# Mutating a nanobody against a DUF6841 protein

The target was a DUF6841 domain-containing protein from Chloroflexota.

Target sequence: MNRAQIQAFLERYGQALSTGDLPAIAASWAIPALVLSETGAMAVSTAIQVESFFSQAVTWYHEQGIVATQPQLEQVTPLGERLAAVDVHWASLDKSGVEQASERAHYILHQGDDGQPRIQVALTRTA

Starting nanobody (numbered sequentially, not by an antibody scheme): QVQLQESGGGLVQAGGSLRLSCAASGSIKFILGMGWYRQAPGKEREFVAGIFWTNKRFYADSVKGRFTISRDNAKNTVYLQMNSLKPEDTAVYYCAVVGPTEDDEDDDDGDPYIYWGQGTQVTVSS

Predicted complex (target, then binder):
């Protein structure tokens, strides 16, 4: 899994987030997946669970007027041919192209047998 | 069974500041998001600010630059710092906590549910 494949995946994922395409958001996750924080872990066992997790975020994106979510890939740490740790800066933009929000995300991506990278682990962190 | 404890509302002059807090307790295995909505008399409840489990923060256009949402993960508590308050900010402010439905096994499909606080009044005098 190379940097270009990871960049293309992140662009598709950002598009799904900004358009509220819950099935496409769910297709970006490996099942089973794991969400980790300093206070706990949550297993993600179905595509429906992913859609549920992001349904409120899609609502809040729309209420904030966000129409684009663009990835800036900061670091890729290869962990094998099919596994990489990835650091991303996400920029959320309004209709005028003004950045309304930003965040950093940390993922473990796994490339499936179909050649597609997916989120296997998402790490949350405090601000 | 989720319990929400809101505090911090009150009467303040225009230009002043208030800080709302809301602590969540009870049977939530994972909080997907926490936030604030408000409802002025004769108006529909509207979104004010939210913080998602990814730590992404969201603000309504009317409050951007004046309000700041934050949370304390150890306490399951969300805060809303409200600065430069205006009379049009006068409303009942409701804490919202978003989580999967965990209290009823028949809801195993994972549909999100919003738990609402009782509301706290914010009144901004001119």
């Amino acid at each position: 899994m190379n940097r270009a494949q990871i960049q293309a995946f992140l662009e598709r994922y950002g598009q799904a987030l900004s358009t509220g395409d819950l099935p496409a958001i769910a297709a970006s996750w490996a099942i089973p997946a794991l969400v980790l924080s300093e206070t706990g872990a949550m297993a993600v066992s179905t595509a429906i669970q992913v859609e549920s997790f992001f349904s409120q975020a899609v609502t809040w994106y729309h209420e904030q007027g966000i129409v684009a979510t663009q990835p800036q890939l900061e670091q890729v740490t290869p962990l094998g041919e099919r596994l990489a740790a990835v650091d991303v800066h996400w920029a959320s933009l309004d209709k005028s192209g003004v950045e309304q929000a930003s965040e950093r995300a940390h993922y473990i991506l796994h490339q499936g047998d179909d050649g597609q990278p997916r989120i296997q682990v998402a790490l949350t962190r405090t601000a | 069974q989720v319990q929400l404890q809101e505090s911090g509302g009150g009467l303040v002059q225009a230009g002043g500041s208030l800080r709302l807090s809301c602590a969540a307790s009870g049977s939530i295995k994972f909080i997907l998001g926490m936030g604030w909505y408000r409802q002025a008399p004769g108006k529909e409840r509207e979104f004010v600010a939210g913080i998602f489990w990814t730590n992404k923060r969201f603000y309504a256009d009317s409050v951007k630059g004046r309000f700041t949402i934050s949370r304390d993960n150890a306490k399951n508590t969300v805060y809303l710092q409200m600065n430069s308050l205006k009379p049009e900010d006068t409303a009942v402010y409701y804490c919202a906590v978003v989580g999967p439905t965990e209290d009823d096994e028949d809801d195993d499909d994972g549909d999100p549910y919003i738990y609402w606080g009782q509301g706290t009044q914010v009144t901004v005098s001119s």

No binding was measured; every structure and outcome here is a computed prediction.

## Mutant 1

The first mutations in the binder were Leu32 to Gly (CDR1), Phe52 to Asp (CDR2) and Asp111 to Gly (CDR3). Leu32 had rested on target Phe53, Phe52 on target Phe53, Phe54 and Ala57, and Asp111 had grazed target Ser52. With these introduced, predicted affinity fell relative to the starting design, which remained the reference. Gly32 and Asp52 hardly reached the target, Gly111 lost touch, and the binder shifted. Uncovering the target's aromatic rings probably cost hydrophobic burial.

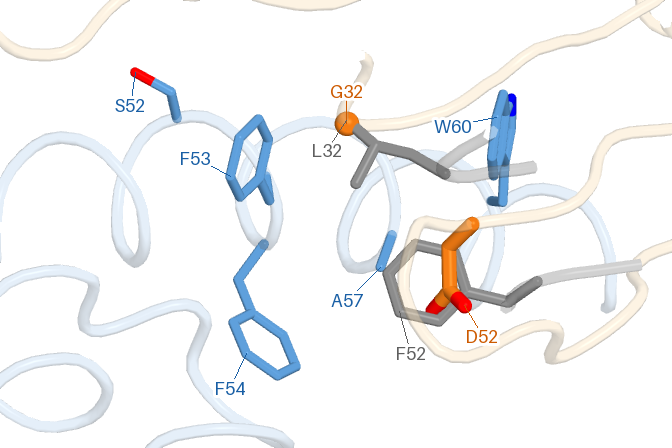
Phe52 to Asp and Leu32 to Gly near target Phe53, Phe54 and Ala57, with old side chains gray, new ones orange and target residues blue. These views use one predicted model apiece and draw its polar contacts as dashes; the description keeps to bonds found in a majority of the models.

## Mutant 2

Next came Gly33 to Ile, Asp111 to Leu and Pro112 to Phe. Gly33 had skimmed target Trp60, while Asp111 brushed target Ser52 and Pro112 lay against it. Afterwards, predicted affinity was about the same, and the reference stood. Ile33 met target Trp60, Leu111 reached target Ile48, and Phe112 covered target Met42, Ser52 and Phe53. However, the binder moved, and its Tyr37 lost a hydrogen bond to target Trp60; such losses may have offset the added packing.

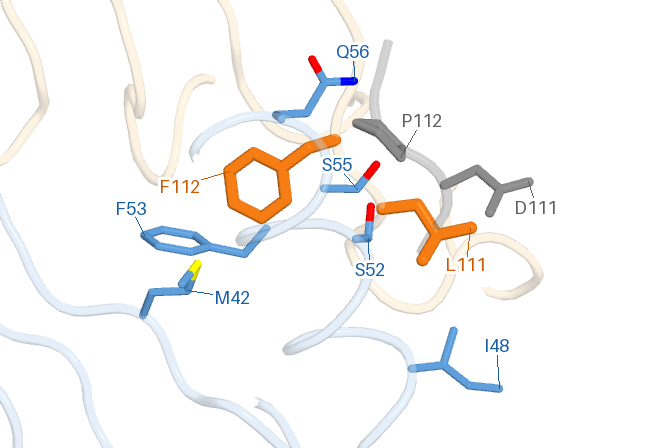
Pro112 to Phe and Asp111 to Leu near target Met42, Ile48, Ser52 and Phe53.

## Mutant 3

This mutant combined Leu32 to Met, Asn55 to Asp and Phe58 to Leu. Leu32 had contacted target Phe53, Asn55 had hydrogen-bonded to the backbone of target Arg125, and Phe58 had lain across target Trp60, Tyr61 and Gln64. The predicted effect on binding, judged against the reference, was a large reduction. No reliable complex emerged, so the cause could not be traced.

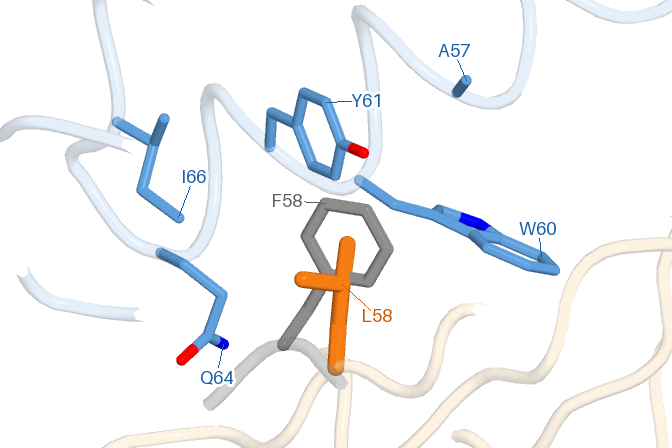
Phe58 to Leu near target Trp60, Tyr61 and Gln64.

## Mutant 4

Here the mutations were Arg57 to Leu, Asp111 to Leu and Pro112 to Thr. Arg57 had only grazed target Gln64 and Ala101; the other two sat by target Ser52. When these were made, predicted binding went up, and this mutant became the reference.

Leu57 remained peripheral, but Leu111 settled against Ile48 and Gln49 on a target helix. Thr112 contacted target Phe53 and hydrogen-bonded through its backbone to target Ser52. Leucine plausibly suited the nonpolar Ile48 better than a carboxylate did, although it had brought no net gain in mutant 2 and was not tested alone.

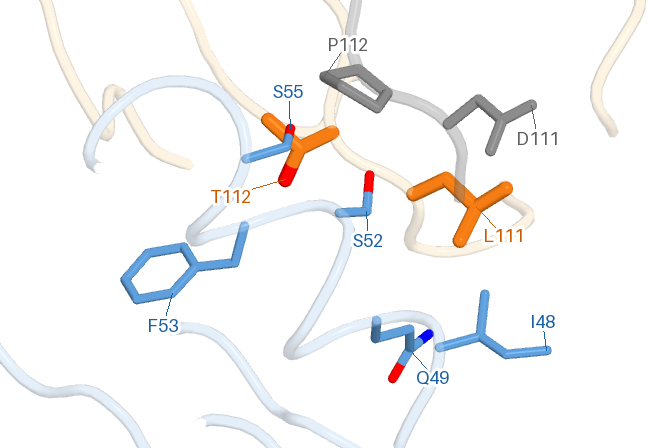
Pro112 to Thr and Asp111 to Leu near target Ile48, Gln49, Ser52 and Phe53.

## Mutant 5

The new reference received Met34 to Ile, Phe58 to His and Pro100 to Trp. Met34 had skirted target Trp60, Phe58 had covered target Trp60, Tyr61 and Gln64, and Pro100 had leaned on target Met42. With these in place, predicted affinity fell sharply. The binder could not be placed with confidence; a more polar ring at 58 or excess bulk at 100 might have been responsible.

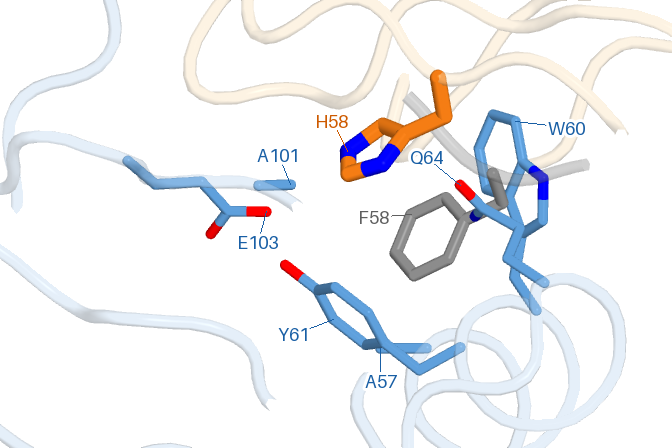
Phe58 to His near target Trp60, Tyr61 and Gln64.

## Mutant 6

This one carried Leu57 to Lys, Val98 to Ile and Thr112 to Phe. Leu57 had been marginal, Val98 had touched target Gln56, and Thr112 had engaged target Ser52 and Phe53. After these mutations, predicted affinity was lower. Ile98 added target Trp60 and Phe112 added target Met42, but the binder's Pro100 left Met42 and its Tyr37 lost a hydrogen bond to target Gln56. The larger side chains may have displaced useful contacts.

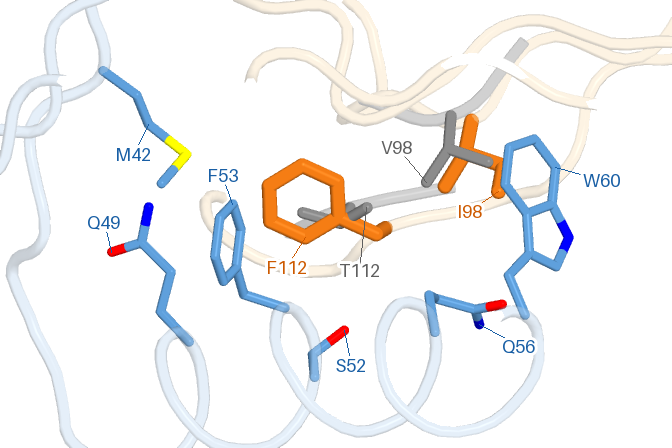
Thr112 to Phe and Val98 to Ile near target Met42, Phe53, Gln56 and Trp60.

## Mutant 7

The mutations were Phe30 to Trp, Gly50 to Asp and Pro100 to Ala. Phe30 had nestled among target Val35, Ser37, Gly40, Ala41 and Met42; Gly50 had lain just by target Trp60, and Pro100 against target Met42. Their effect on predicted binding was a steep reduction, with no trustworthy complex. Tryptophan may have overfilled the Phe30 site, or aspartate may have been poorly solvated beside the target's indole.

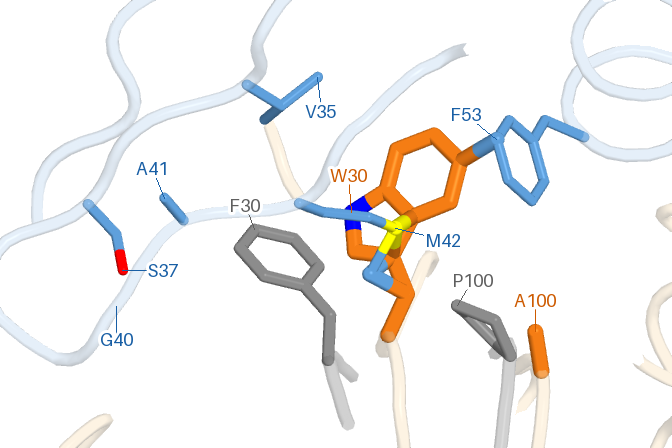
Phe30 to Trp and Pro100 to Ala near target Val35, Ser37 and Met42.

## Mutant 8

Leu32 to Ile, Gly50 to Ser and Leu57 to Tyr followed. Leu32 had rested on target Phe53, whereas Gly50 and Leu57 had scarcely met the target. When these were made, predicted binding stayed roughly put, and mutant 4 remained the reference. Ile32 preserved the contact with target Phe53, Ser50 reached target Trp60, and Tyr57 stayed at the edge. Keeping the hydrophobic contact and adding little bulk at 50 probably explained the tolerance.

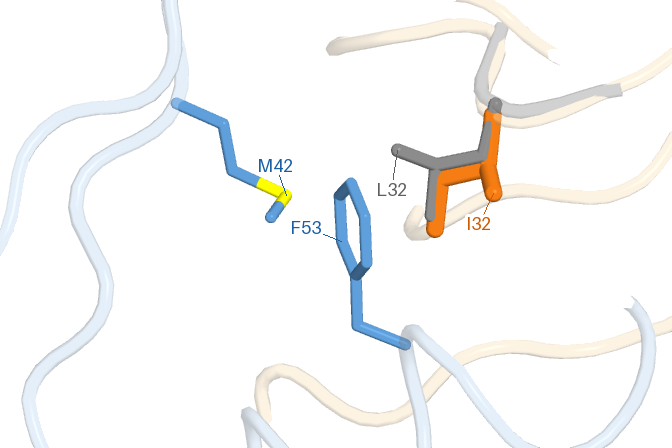
Leu32 to Ile near target Met42 and Phe53.

## Mutant 9

This mutant had Leu32 to Tyr, Leu57 to Phe and Phe58 to Trp. Leu32 had touched target Phe53, Leu57 little, and Phe58 target Trp60, Tyr61 and Gln64. With them introduced, predicted affinity dropped heavily, and no dependable binding mode was found. Since position 57 had just accepted a ring, crowding at 32 or 58 seemed likelier.

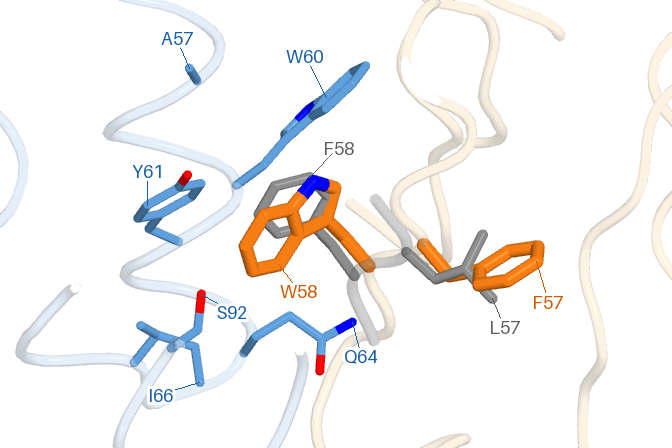
Phe58 to Trp and Leu57 to Phe near target Trp60, Tyr61 and Gln64.

## Mutant 10

All the mutations here lay in CDR2: Lys56 to Tyr, Phe58 to Glu and Tyr59 to Phe. Lys56 had hydrogen-bonded to target Tyr61 and Ser92, Phe58 had covered the patch around target Trp60, and Tyr59 had brushed target Glu63 and Gln64. Afterwards, predicted affinity was much lower, and the complex was uncertain. Losing the lysine's amine or setting a charge against aromatic rings could each have been costly.

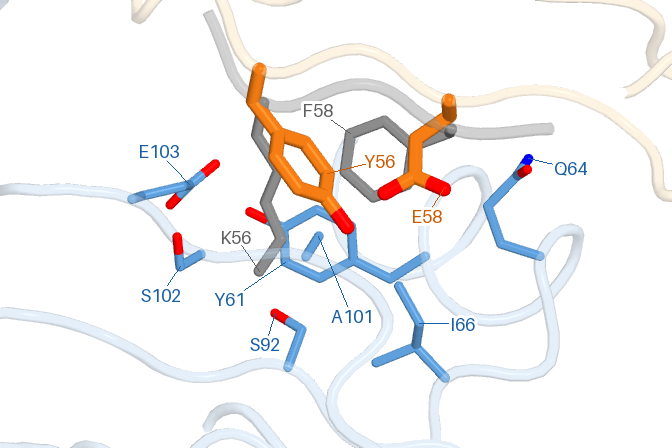
Lys56 to Tyr and Phe58 to Glu near target Tyr61, Gln64 and Ser92.

## Mutant 11

Next were Gly50 to Ser, Ile51 to Leu and Phe58 to Val. The first two positions had grazed target Trp60, on which Phe58 had lain. The predicted effect on binding was a reduction. Ser50 contacted target Trp60 and hydrogen-bonded to target Gln64, Leu51 made no lasting contact, and Val58 retained only Gln64. Ser50 had been tolerated in mutant 8, so valine's failure to cover the target's rings was the likelier cause.

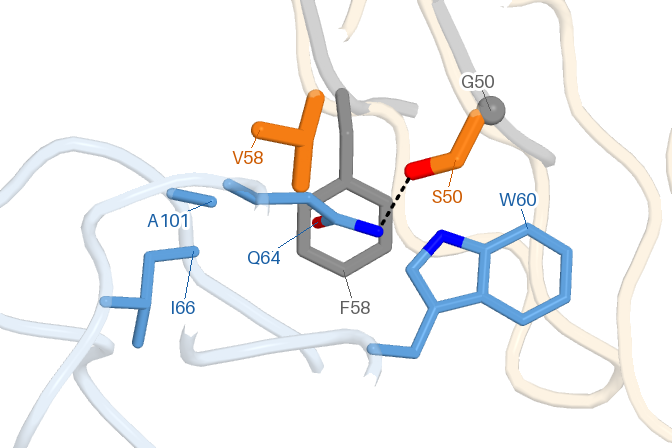
Phe58 to Val and Gly50 to Ser near target Trp60 and Gln64, with the old binder superposed on the new pose.

## Mutant 12

This mutant combined Gly33 to Ile, Trp53 to Tyr and Thr112 to Phe. Gly33 had skimmed target Trp60, Trp53 had contacted target Val35, Phe53 and Thr124, and Thr112 had engaged target Ser52 and Phe53. When these were made, predicted binding went up greatly, and this became the reference.

The binder repositioned. Ile33 lay against target Trp60, and Tyr53 against target Ser37, Phe53 and Thr124. Phe112 covered target Met42, Ser52 and Phe53, with backbone hydrogen bonds to Ser52 and Gln56. The binder's Leu32 extended to target Gln56 and Ala57, although its Tyr37 gave up its hydrogen bonds.

Ile33, Leu111 and Phe112 had all been present in mutant 2, which differed from this design only in having Trp53 and Arg57. Because position 57 was peripheral, I suspected that the smaller ring at 53 let the other side chains seat properly, but no mutant isolated it.

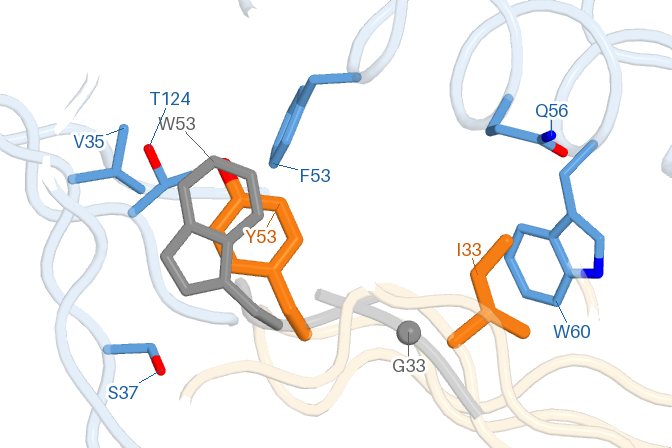
Trp53 to Tyr and Gly33 to Ile near target Ser37, Phe53, Trp60 and Thr124.

## Mutant 13

That reference received Val98 to Pro, Leu111 to Met and Phe112 to Tyr. Val98 had touched target Gln56, Leu111 target Ile48 and Ser52, and Phe112 target Met42, Ser52 and Phe53. With these introduced, predicted affinity fell steeply, leaving no credible complex. Proline may have distorted the base of CDR3, or the tyrosine hydroxyl may have fitted its hydrophobic surroundings poorly.

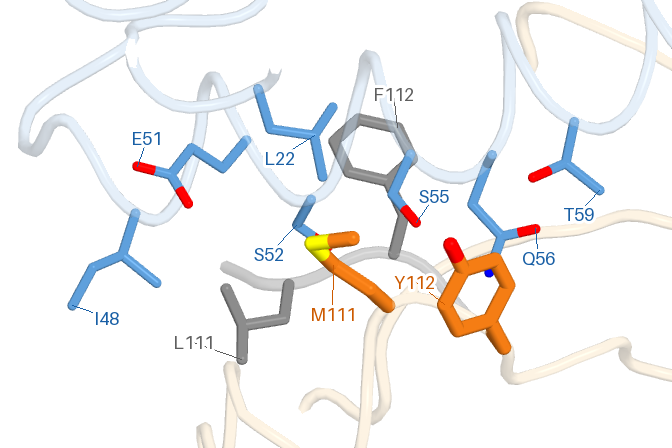
Phe112 to Tyr and Leu111 to Met near target Ile48, Ser52 and Gln56, with the mutant superposed on the reference pose.

## Mutant 14

The mutations were Phe30 to Met, Phe58 to Trp and Leu111 to Trp. Phe30 had occupied the site around target Val35 and Met42, Phe58 now reached target Ile66 and Ala101 as well as the Trp60 patch, and Leu111 had met target Ile48. After these changes, predicted affinity was far lower, with no well-defined complex. All the replacements were hydrophobic, suggesting that shape mattered too.

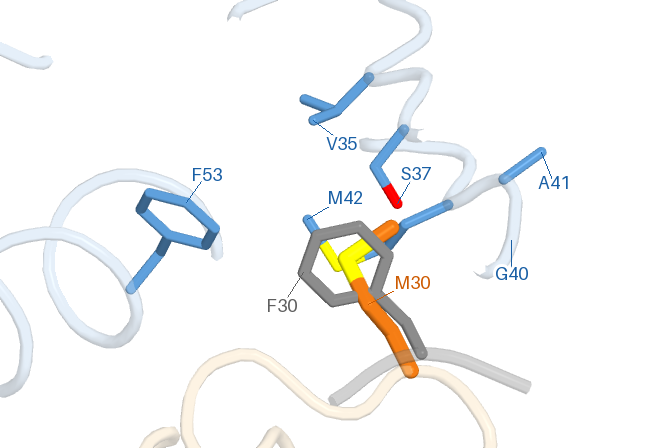
Phe30 to Met near target Val35, Met42 and Phe53, with the mutant superposed on the reference pose.

## Mutant 15

This one carried Phe58 to Tyr, Gly110 to Asp and Tyr113 to Asp. Phe58 had spanned its broad patch, while Gly110 and Tyr113 had grazed target Gln49 and Gln56, respectively. The effect on predicted binding was a reduction. Asp110 met target Gln49 and Asp113 stayed marginal, but Tyr58 kept only target Trp60 and Gln64. The binder's Thr54 also lost its backbone pairing with target Thr126, so the added hydroxyl may have nudged CDR2 out of place.

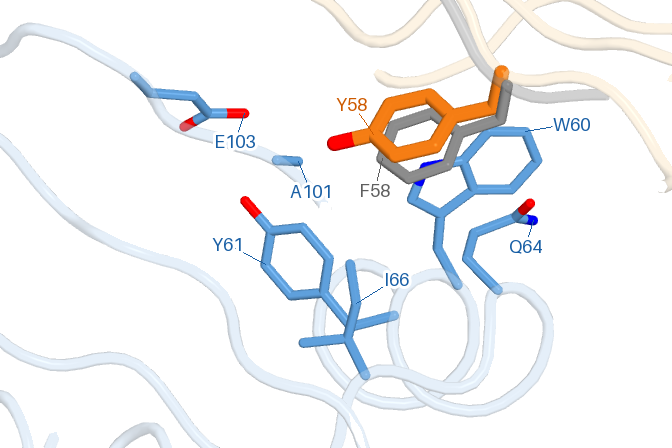
Phe58 to Tyr near target Trp60, Tyr61, Gln64 and Ile66.

## Mutant 16

Leu32 to Glu, Phe58 to Leu and Ile114 to Asp came next. Leu32 had lain on target Phe53, Gln56 and Ala57, Phe58 on the Trp60 patch, and Ile114 had brushed target Gln56. When these were made, predicted binding went down sharply, and no placement was convincing. Burying a carboxylate at 32 was one plausible penalty, and losing the ring at 58 another.

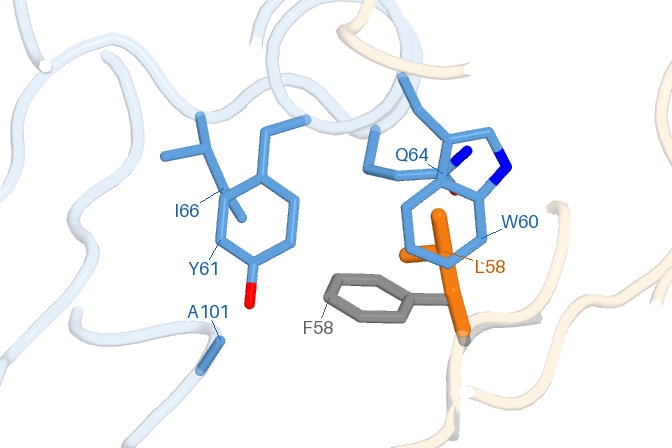
Phe58 to Leu near target Trp60, Tyr61 and Ile66, with the mutant superposed on the reference pose.

## Mutant 17

Here Phe58 to Leu accompanied Lys29 to Ser and Glu102 to Asp. Phe58 had stretched from target Trp60 to Ile66 and Ala101, Lys29 had skirted target Thr39, Gly40 and Ala41, and Glu102 had made no stable contact. With these in place, predicted affinity fell a long way. Leu58 no longer reached target Ile66 or Ala101, and the backbone pairing of binder Thr54 with target Thr126 disappeared. As neither Ser29 nor Asp102 engaged the target, the missing ring was the most plausible cause.

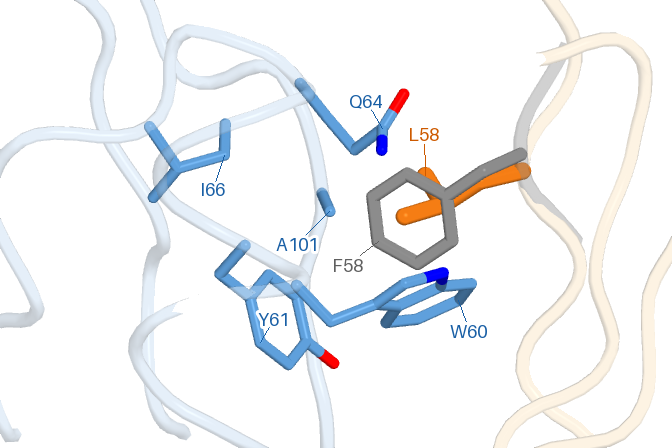
Phe58 to Leu near target Trp60, Tyr61, Ile66 and Ala101.

## Mutant 18

This mutant had Leu32 to Gly, Gly50 to Glu and Tyr113 to Phe. Leu32 had covered target Phe53, Gln56 and Ala57; Gly50 and Tyr113 had grazed target Trp60 and Gln56, respectively. Afterwards, predicted affinity was much lower, and no reliable complex emerged. A cavity at 32 or a bulky charge at 50 could have accounted for it.

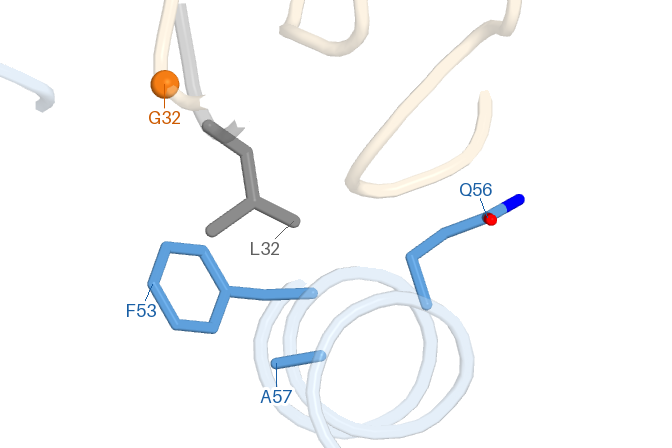
Leu32 to Gly near target Phe53, Gln56 and Ala57, with the mutant superposed on the reference pose.

## The final design and what the target favored

Mutant 12 was the best design, with a confidently modelled interface and far better predicted binding than the start. It carried Gly33 to Ile, Trp53 to Tyr, Arg57 to Leu, Asp111 to Leu and Pro112 to Phe.

Final sequence: QVQLQESGGGLVQAGGSLRLSCAASGSIKFILIMGWYRQAPGKEREFVAGIFYTNKLFYADSVKGRFTISRDNAKNTVYLQMNSLKPEDTAVYYCAVVGPTEDDEDDDDGLFYIYWGQGTQVTVSS

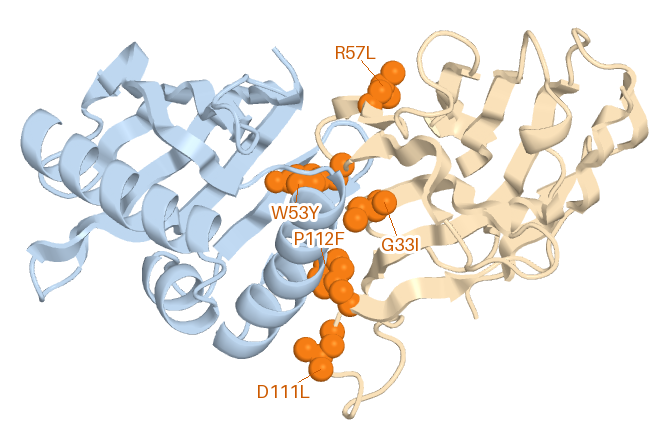
The final complex, with the target pale blue, the binder pale orange and side chains that differ from the start as orange spheres.

The predictions favored close-fitting hydrophobic side chains along the target's helical surface from Ile48 to Gln64 and its neighboring strands. Around target Met42 and Phe53, that meant binder Phe30, an aliphatic residue at 32, Tyr53 and Phe112, with Leu111 beside target Ile48. Around target Trp60 and Tyr61, it meant binder Ile33, Phe47, Phe52 and especially Phe58: every mutant that replaced Phe58 fared worse, though each carried other mutations. Backbone hydrogen bonds completed the interface, from binder Thr54 and Lys56 to target Thr126, and from binder Phe112 to target Ser52 and Gln56.

The predictions disfavored mutants with acidic residues at binder positions 32, 50, 52 or 58, glycine at 32, or tryptophan at 30, 58, 100 or 111. They favored keeping position 50 small and uncharged, and judging mutations in combination, since added contacts alone did not ensure better predicted binding.